Biochemist: The target is a bacterial DUF4350 domain-containing protein, paired with a 64-residue minibinder.

Target sequence: MPCRHLFRVCSLGMFFLLAACAAQDTQVVDSTFSTQAEGPAYAYGQGPVVLIDESHHNFHTAEGRYKPFAELLRSDGYVVQSLSAGFTPQALSQGRILVIANALSEKNVNDWSLPNYPAFTPDEISAVRKWVAGGGALLLIADHMPMPAAAKALAAAFGVEFENGYAIRTGFESPRPPIVFSRENGTLRNHGISNGRRVTEKINAVATFTGHAFKAEGAFAPLLVFGPATEQLYPEEPAVFTERTPRVDIEGWYQGIALSFGGGRVAVFGEAAMFSAQTLGEERRPMGMNAPIAQENAQFALNTLHWLSGILD

Starting binder: MAIASSRASKRLQRLAREGVSSEDGMEELEEVIEEVRELYKKSSMSDIFGEDDIEFIVYMLLFI

The two are predicted to dock like this:
Amino acid sequence: MPCRHLFRVCSLGMFFLLAACAAQDTQVVDSTFSTQAEGPAYAYGQGPVVLIDESHHNFHTAEGRYKPFAELLRSDGYVVQSLSAGFTPQALSQGRILVIANALSEKNVNDWSLPNYPAFTPDEISAVRKWVAGGGALLLIADHMPMPAAAKALAAAFGVEFENGYAIRTGFESPRPPIVFSRENGTLRNHGISNGRRVTEKINAVATFTGHAFKAEGAFAPLLVFGPATEQLYPEEPAVFTERTPRVDIEGWYQGIALSFGGGRVAVFGEAAMFSAQTLGEERRPMGMNAPIAQENAQFALNTLHWLSGILD
Amino acid sequence: MAIASSRASKRLQRLAREGVSSEDGMEELEEVIEEVRELYKKSSMSDIFGEDDIEFIVYMLLFI
């Protein structure tokens, strides 16, 4: 545990403990989480190409926090590739589905405090919009500040209004549980994504761990809709909340939606941990698809990809 | 107090990006948790956060 406390024993005893304790991560990918899809949609390596954006200082990458997500998709037959180039027609033509998870402006990589800057150029936004209109599919994910601000202009190109804050439950006794969107209370909405291709893929509840709440205009389908006793906080610095921190009621706002755009499809989520599988601390507290409260999140991720690739309506 | 609060936020951001992989990193995380706890003891945030939510607030940045 605290290995330095053990080093006080005798001089020779400390060498036995150095390797075990000093390198322990408190937040790691959960290697015990199963990433195998049940009843794969495609034969291994024969599915559509999924491009994981890694060209915008993304906090979530295929070998990092989204390694369990990438492996889950591969087990379902998708070809998952990192995209290290900016968004051009040529780069986007390499794949069927683009995943953007927690892009950041270079200016905010080491400082998430306001001001928060866009991650994408106007030319990139135009390229993605045209590619989706022509039949591409986009999965856009932005957690809490500064990620919504980084992707705000891209989201707006699809009628989605990101808000640069933190979505939380209010009036709750501690310890505070994750937010659960469920069919039972109407916060998980009926849609192909929540129904799946067959009854064994039906989703009844999805858990999220913080993120932000957003609004949308035009034609879209709600998926995850905030219920009562939820608020969004808008701090100037991450995690710095004071009595002066602006806050708004977010009942009826979204943390997940789906929409068609021209010949393509777009899914948007305000929370990234829901598709990760991490542990935290020495007790290895699960956060993401590996958490018991999130036991249907992995299938929800697969249903999302099935809908984006057109094998689910 | 603002300087310490801003310092805590920057330390949390770095821990989230790099991970907590050493005894020094764990000590830094514990120090930041105590700093956040002191802020909430002095604030009127009780209708949103209770004292037992201090780790939850820290985890907001560590778990994205």

Where does the binder sit?

Structural biologist: On loops and strands that mix greasy target residues, such as Phe59, Trp112 and Leu280, with charged ones, such as Arg176 and Arg285. All structures and outcomes here are computed predictions, not measurements.

Biochemist: Take each binder mutant against the parent sequence, the best so far. What about Ala16Val with Glu55Asn?

Structural biologist: Ala16, in helix 1, hydrogen-bonds through its backbone to target Arg65; Glu55, in helix 3, grazes target Arg285. The mutant ranks lower. Val16 reaches target Phe59, but binder Leu61 and Leu62 lose contacts, perhaps through crowding.

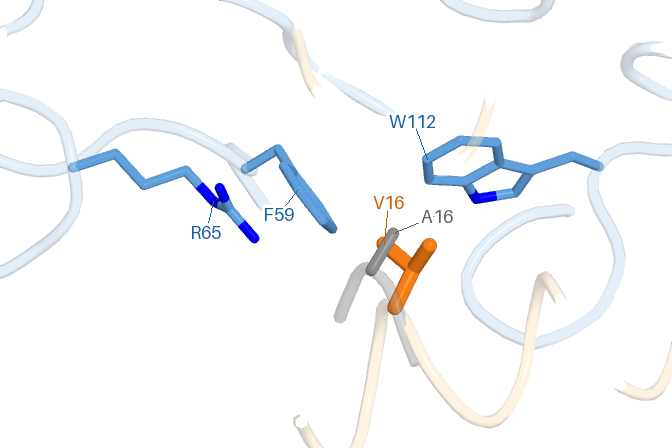
Ala16Val near target Phe59, Arg65 and Trp112, with the old side chain gray, the new orange and target residues blue. The close-ups each come from a single predicted structure, whose polar contacts are dashed; the description keeps to bonds found in a majority of the models.

Biochemist: And the loop mutations Gly19Asn and Ile48Ser?

Structural biologist: Gly19 has no steady partner, while Ile48 rests against target Ile168, Leu233 and Arg247. It's a predicted loss. Asn19 hydrogen-bonds to target Asp25 and Gln27, but Ser48 keeps only a backbone bond to target Arg176. The lost hydrophobic packing probably outweighs the additions.

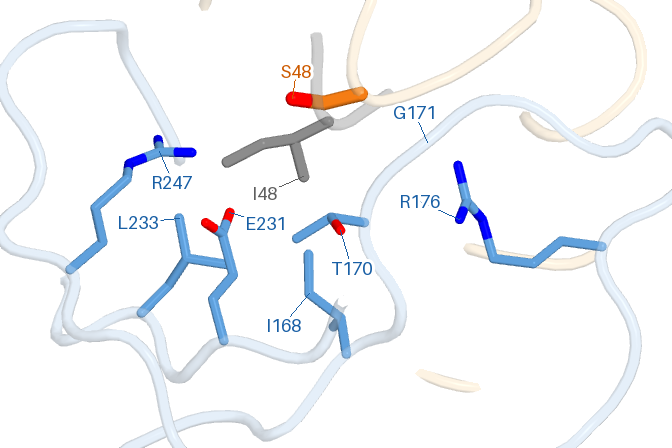
Ile48Ser beside target Ile168, Leu233 and Arg247.

Biochemist: Ala16Trp with Phe63Asn?

Structural biologist: Ala16 has its backbone bond; Phe63, in helix 3, nestles among target Gln27, Gln278, Thr279, Leu280 and Met287. The pair is expected to hurt. Trp16 meets target Phe59 and Trp112, but Asn63 retains only Met287, suggesting that a small amide cannot replace the ring.

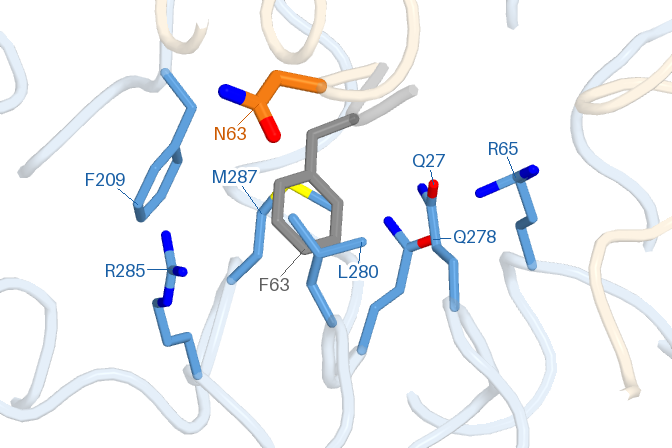
Phe63Asn among target Gln27, Leu280 and Met287.

Biochemist: How do Leu12Phe and Asp52Glu fare?

Structural biologist: Leu12, in helix 1, lacks a lasting target contact, and loop residue Asp52 touches target Ser174. The predicted loss is large. No reliable binding arrangement emerges, so contacts can't explain it.

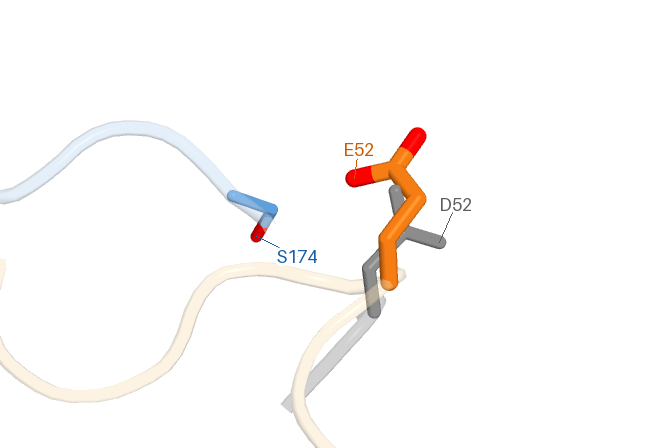
Asp52Glu next to target Ser174.

Biochemist: And Leu12His with Met45Pro?

Structural biologist: Unlike Leu12, loop residue Met45 leans on the target, at Thr242 and Glu243. This ranks far lower, and its placement is uncertain. Leu12 may support the binder's own fold, though neither substitution there comes alone.

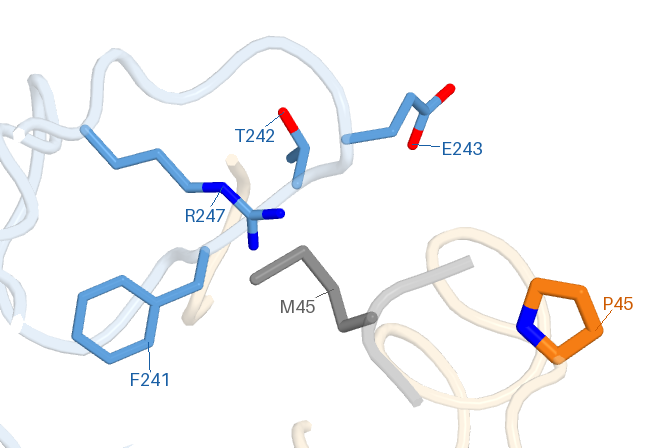
Met45Pro overlaid on the parent pose, near target Thr242 and Glu243.

Biochemist: Arg17Asn with Glu23Gly?

Structural biologist: Arg17, in helix 1, lies against target Val109; Glu23, in helix 2, brushes target Pro2 and His5. A loss is predicted. Asn17 hydrogen-bonds to target Asn110 and the Val109 backbone, but binder residues 61 to 63 shed some contacts. Glycine might also loosen helix 2.

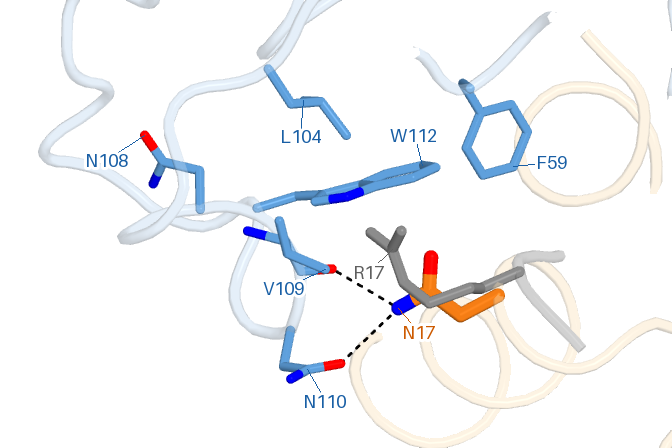
Arg17Asn beside target Val109 and Asn110.

Biochemist: What of Glu23Asp with Leu61Trp?

Structural biologist: Glu23 is peripheral, whereas Leu61, in helix 3, fits against target Trp112, Pro238 and Ala239. The mutant ranks far lower and cannot be placed confidently. Tryptophan is plausibly too bulky there.

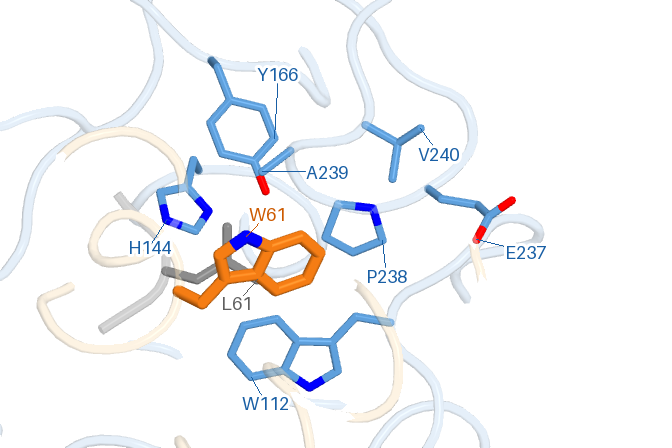
Leu61Trp among target Trp112, Pro238 and Ala239.

Biochemist: Asp53Gln with Ile64Ser?

Structural biologist: Loop residue Asp53 forms a salt bridge with target Arg176. The terminal Ile64 tucks among target Phe59, His60, Asp143, His144 and Met147. These mutations are expected to hurt. Gln53 loses the bridge, and Ser64 hydrogen-bonds to target His144 but packs less. Either change could be responsible.

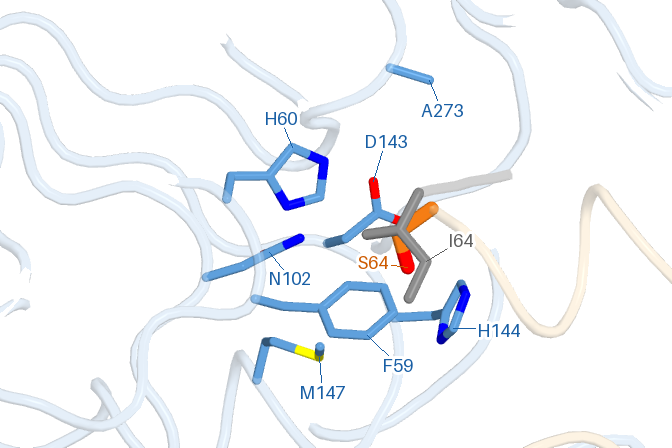
Ile64Ser among target Phe59, His144 and Met147.

Biochemist: And Asp47Gly with Phe49His?

Structural biologist: In the loop before helix 3, Asp47 pairs with target Arg247, and Phe49 contacts target Ile168, Arg176, Leu233 and Phe241. It's a large predicted loss, with no dependable pose. Removing a charge pair while making the ring more polar may unseat the loop.

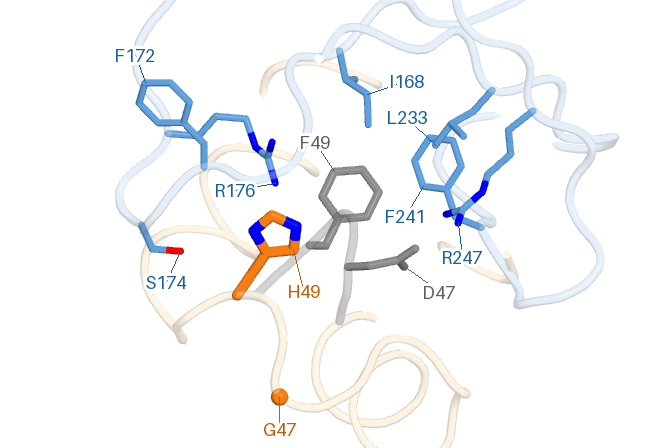
Phe49His and Asp47Gly overlaid on the parent pose, near target Ile168, Phe241 and Arg247.

Biochemist: Gly50Ser with Ile64Val?

Structural biologist: Loop residue Gly50 skims target Ser174 and Arg176, and Ile64 fills the pocket by target His144. The ranking is essentially unchanged, so the parent sequence stays. Val64 keeps isoleucine's partners except target Met147, so a smaller hydrophobe seems tolerable.

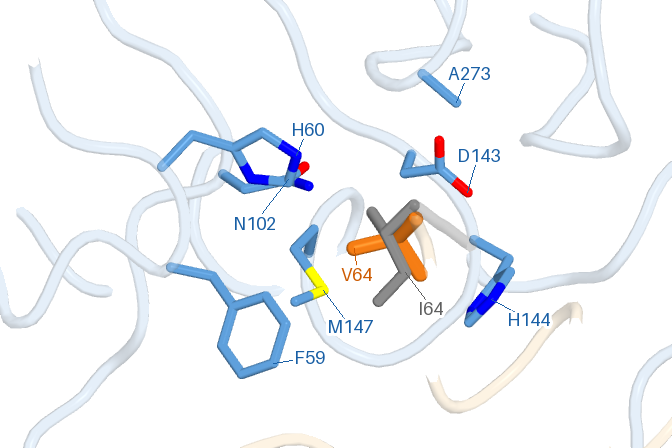
Ile64Val among target Phe59, His60, His144 and Met147.

Biochemist: How about Ser5Phe with Ser21Leu?

Structural biologist: Ser5, in helix 1, just reaches target Val240, as loop residue Ser21 does target Gln24. This ranks about level and isn't kept. Phe5 settles against Val240 and Leu21 finds no partner; gains and losses elsewhere may cancel.

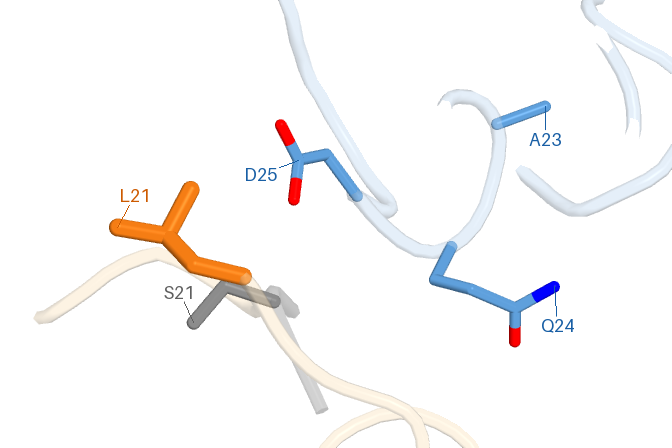
Ser21Leu near target Ala23, Gln24 and Asp25.

Biochemist: Phe49Leu with Leu62Val?

Structural biologist: Phe49 covers the patch around target Ile168, and the backbone of Leu62, in helix 3, bonds to target Arg65. The mutant ranks lower. Val62 keeps that bond, but Leu49 only grazes target Arg176 and Phe241, and the binder shifts. Leucine probably underfills the ring's space.

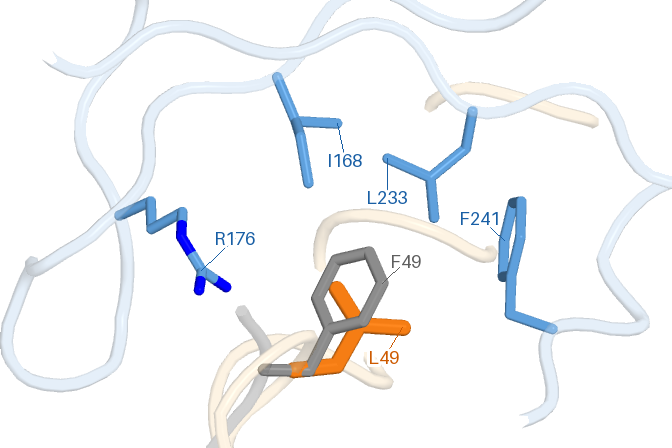
Phe49Leu beside target Ile168, Arg176, Leu233 and Phe241.

Biochemist: And Met45Lys with Tyr59Asp?

Structural biologist: Met45 touches target Thr242 and Glu243; Tyr59, in helix 3, lies on target Leu280 and Arg285. This is a predicted gain and becomes the parent sequence. Lys45 makes no steady contact, while Asp59 forms a salt bridge with target Arg285 and touches Met287. That charge pairing is the likely reason, though neither mutation is isolated.

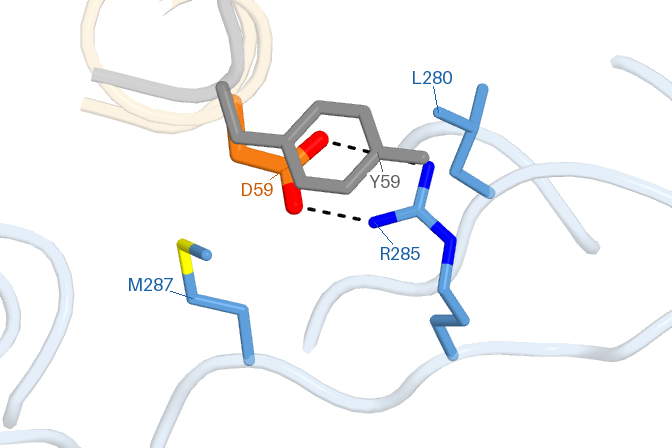
Tyr59Asp near target Leu280, Arg285 and Met287.

Biochemist: Lys10Glu with Asp53Ser?

Structural biologist: Lys10, in helix 1, now bridges to target Glu237, and Asp53 still bridges to target Arg176. The pair is expected to hurt badly, leaving no trustworthy pose. Neither salt bridge can survive these substitutions, and Glu10 may be repelled by target Glu237 and Asp111.

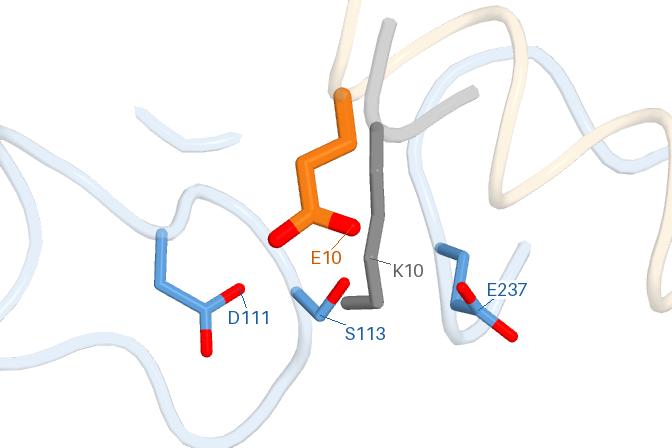
Lys10Glu overlaid on the parent pose, near target Asp111 and Glu237.

Biochemist: What of Ser21Thr with Leu61Ile?

Structural biologist: Ser21 has no regular partner here, and Leu61 sits against target Trp112, Pro238 and Ala239. The mutant ranks higher, so both mutations carry forward. Thr21 meets target Asp25, and Ile61 adds target Tyr166 to the existing contacts. Better shape matching at either position could explain it.

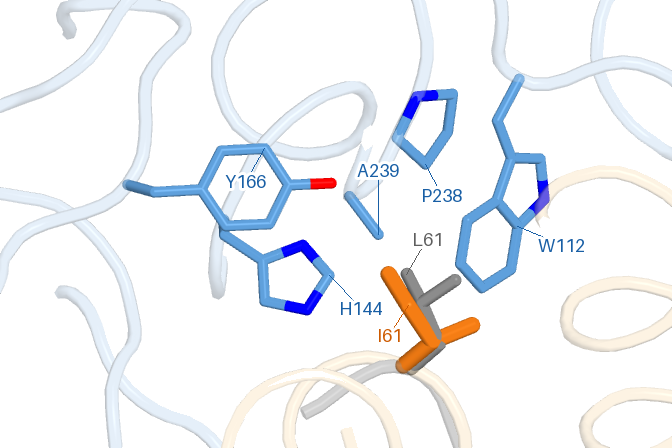
Leu61Ile among target Trp112, Tyr166 and Pro238.

Biochemist: Ser6Glu with Glu18Asp?

Structural biologist: In helix 1, Ser6 hydrogen-bonds to target Glu237, and Glu18 brushes target Asp25. The prediction hardly moves, and neither is kept. Glu6 loses the bond and Asp18 grazes target Ala23, but binder Ser9 and Lys10 engage Glu237, perhaps compensating.

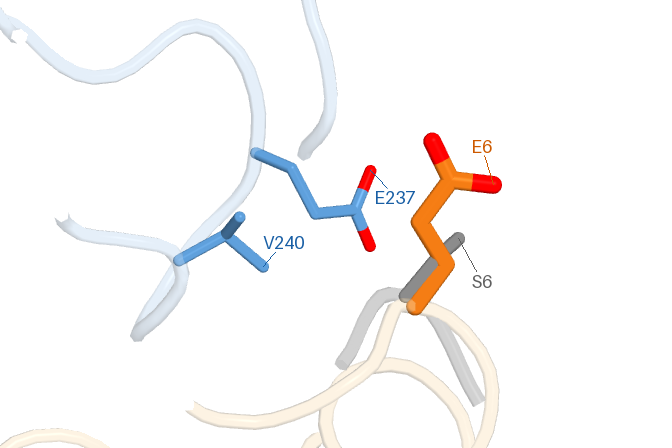
Ser6Glu near target Glu237 and Val240.

Biochemist: And Ala2Glu with Ile3Ala?

Structural biologist: At the start of helix 1, Ala2 has no stable target contact and Ile3 skims target Phe241. The pair is expected to help and joins the parent sequence. Neither new residue holds the target, although binder Ser5 gains a hydrogen bond to target Glu237 and binder Phe63 meets target Gln27. The contacts leave the cause unclear; glutamate near a helix's N-terminus may stabilize it.

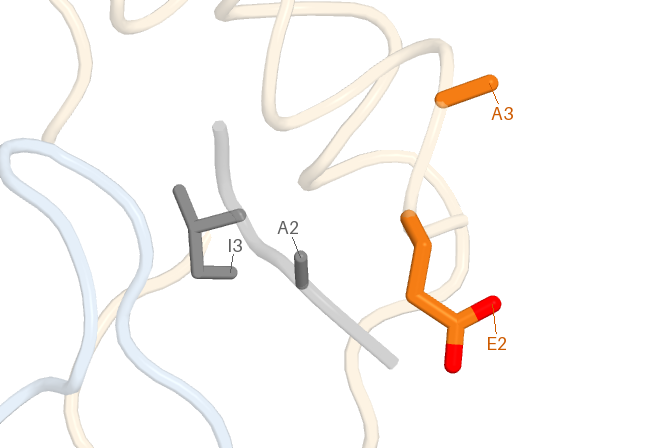
Ile3Ala and Ala2Glu, with the old binder overlaid on the new pose.

Biochemist: Which design is best overall?

Structural biologist: That one, carrying Ala2Glu, Ile3Ala, Ser21Thr, Met45Lys, Tyr59Asp and Leu61Ile. It ranks far higher than the start, with a confidently predicted interface.

Final binder: MEAASSRASKRLQRLAREGVTSEDGMEELEEVIEEVRELYKKSSKSDIFGEDDIEFIVDMILFI

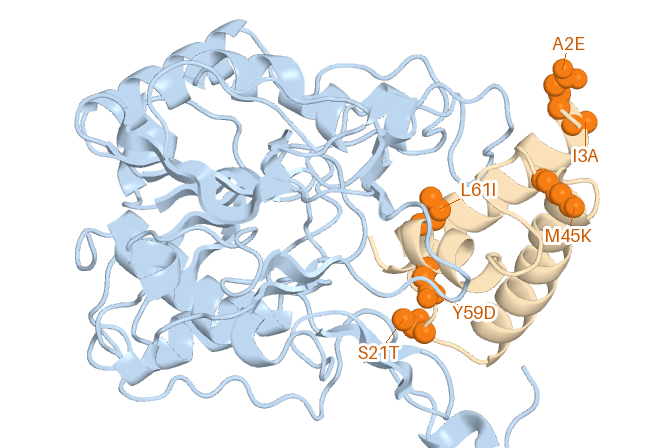
The final complex, target pale blue and binder pale orange, with side chains that differ from the start as orange spheres.

Biochemist: So what does this target want from a binder?

Structural biologist: The mutations come in pairs, so individual preferences are inferences. The predictions favor well-fitted hydrophobes in two binder regions: Ile48 and an aromatic Phe49 against target Ile168 and Leu233; then Ile61 by target Trp112 and Tyr166, Phe63 by target Leu280, and isoleucine or valine at 64 by target His144. Around these, they favor binder aspartates at 53 and 59, facing target Arg176 and Arg285, a small residue at 16, and retaining Leu12. They disfavor polar replacements for the hydrophobic anchors, leucine at 49, tryptophan's bulk at 61, and a negative charge at 10.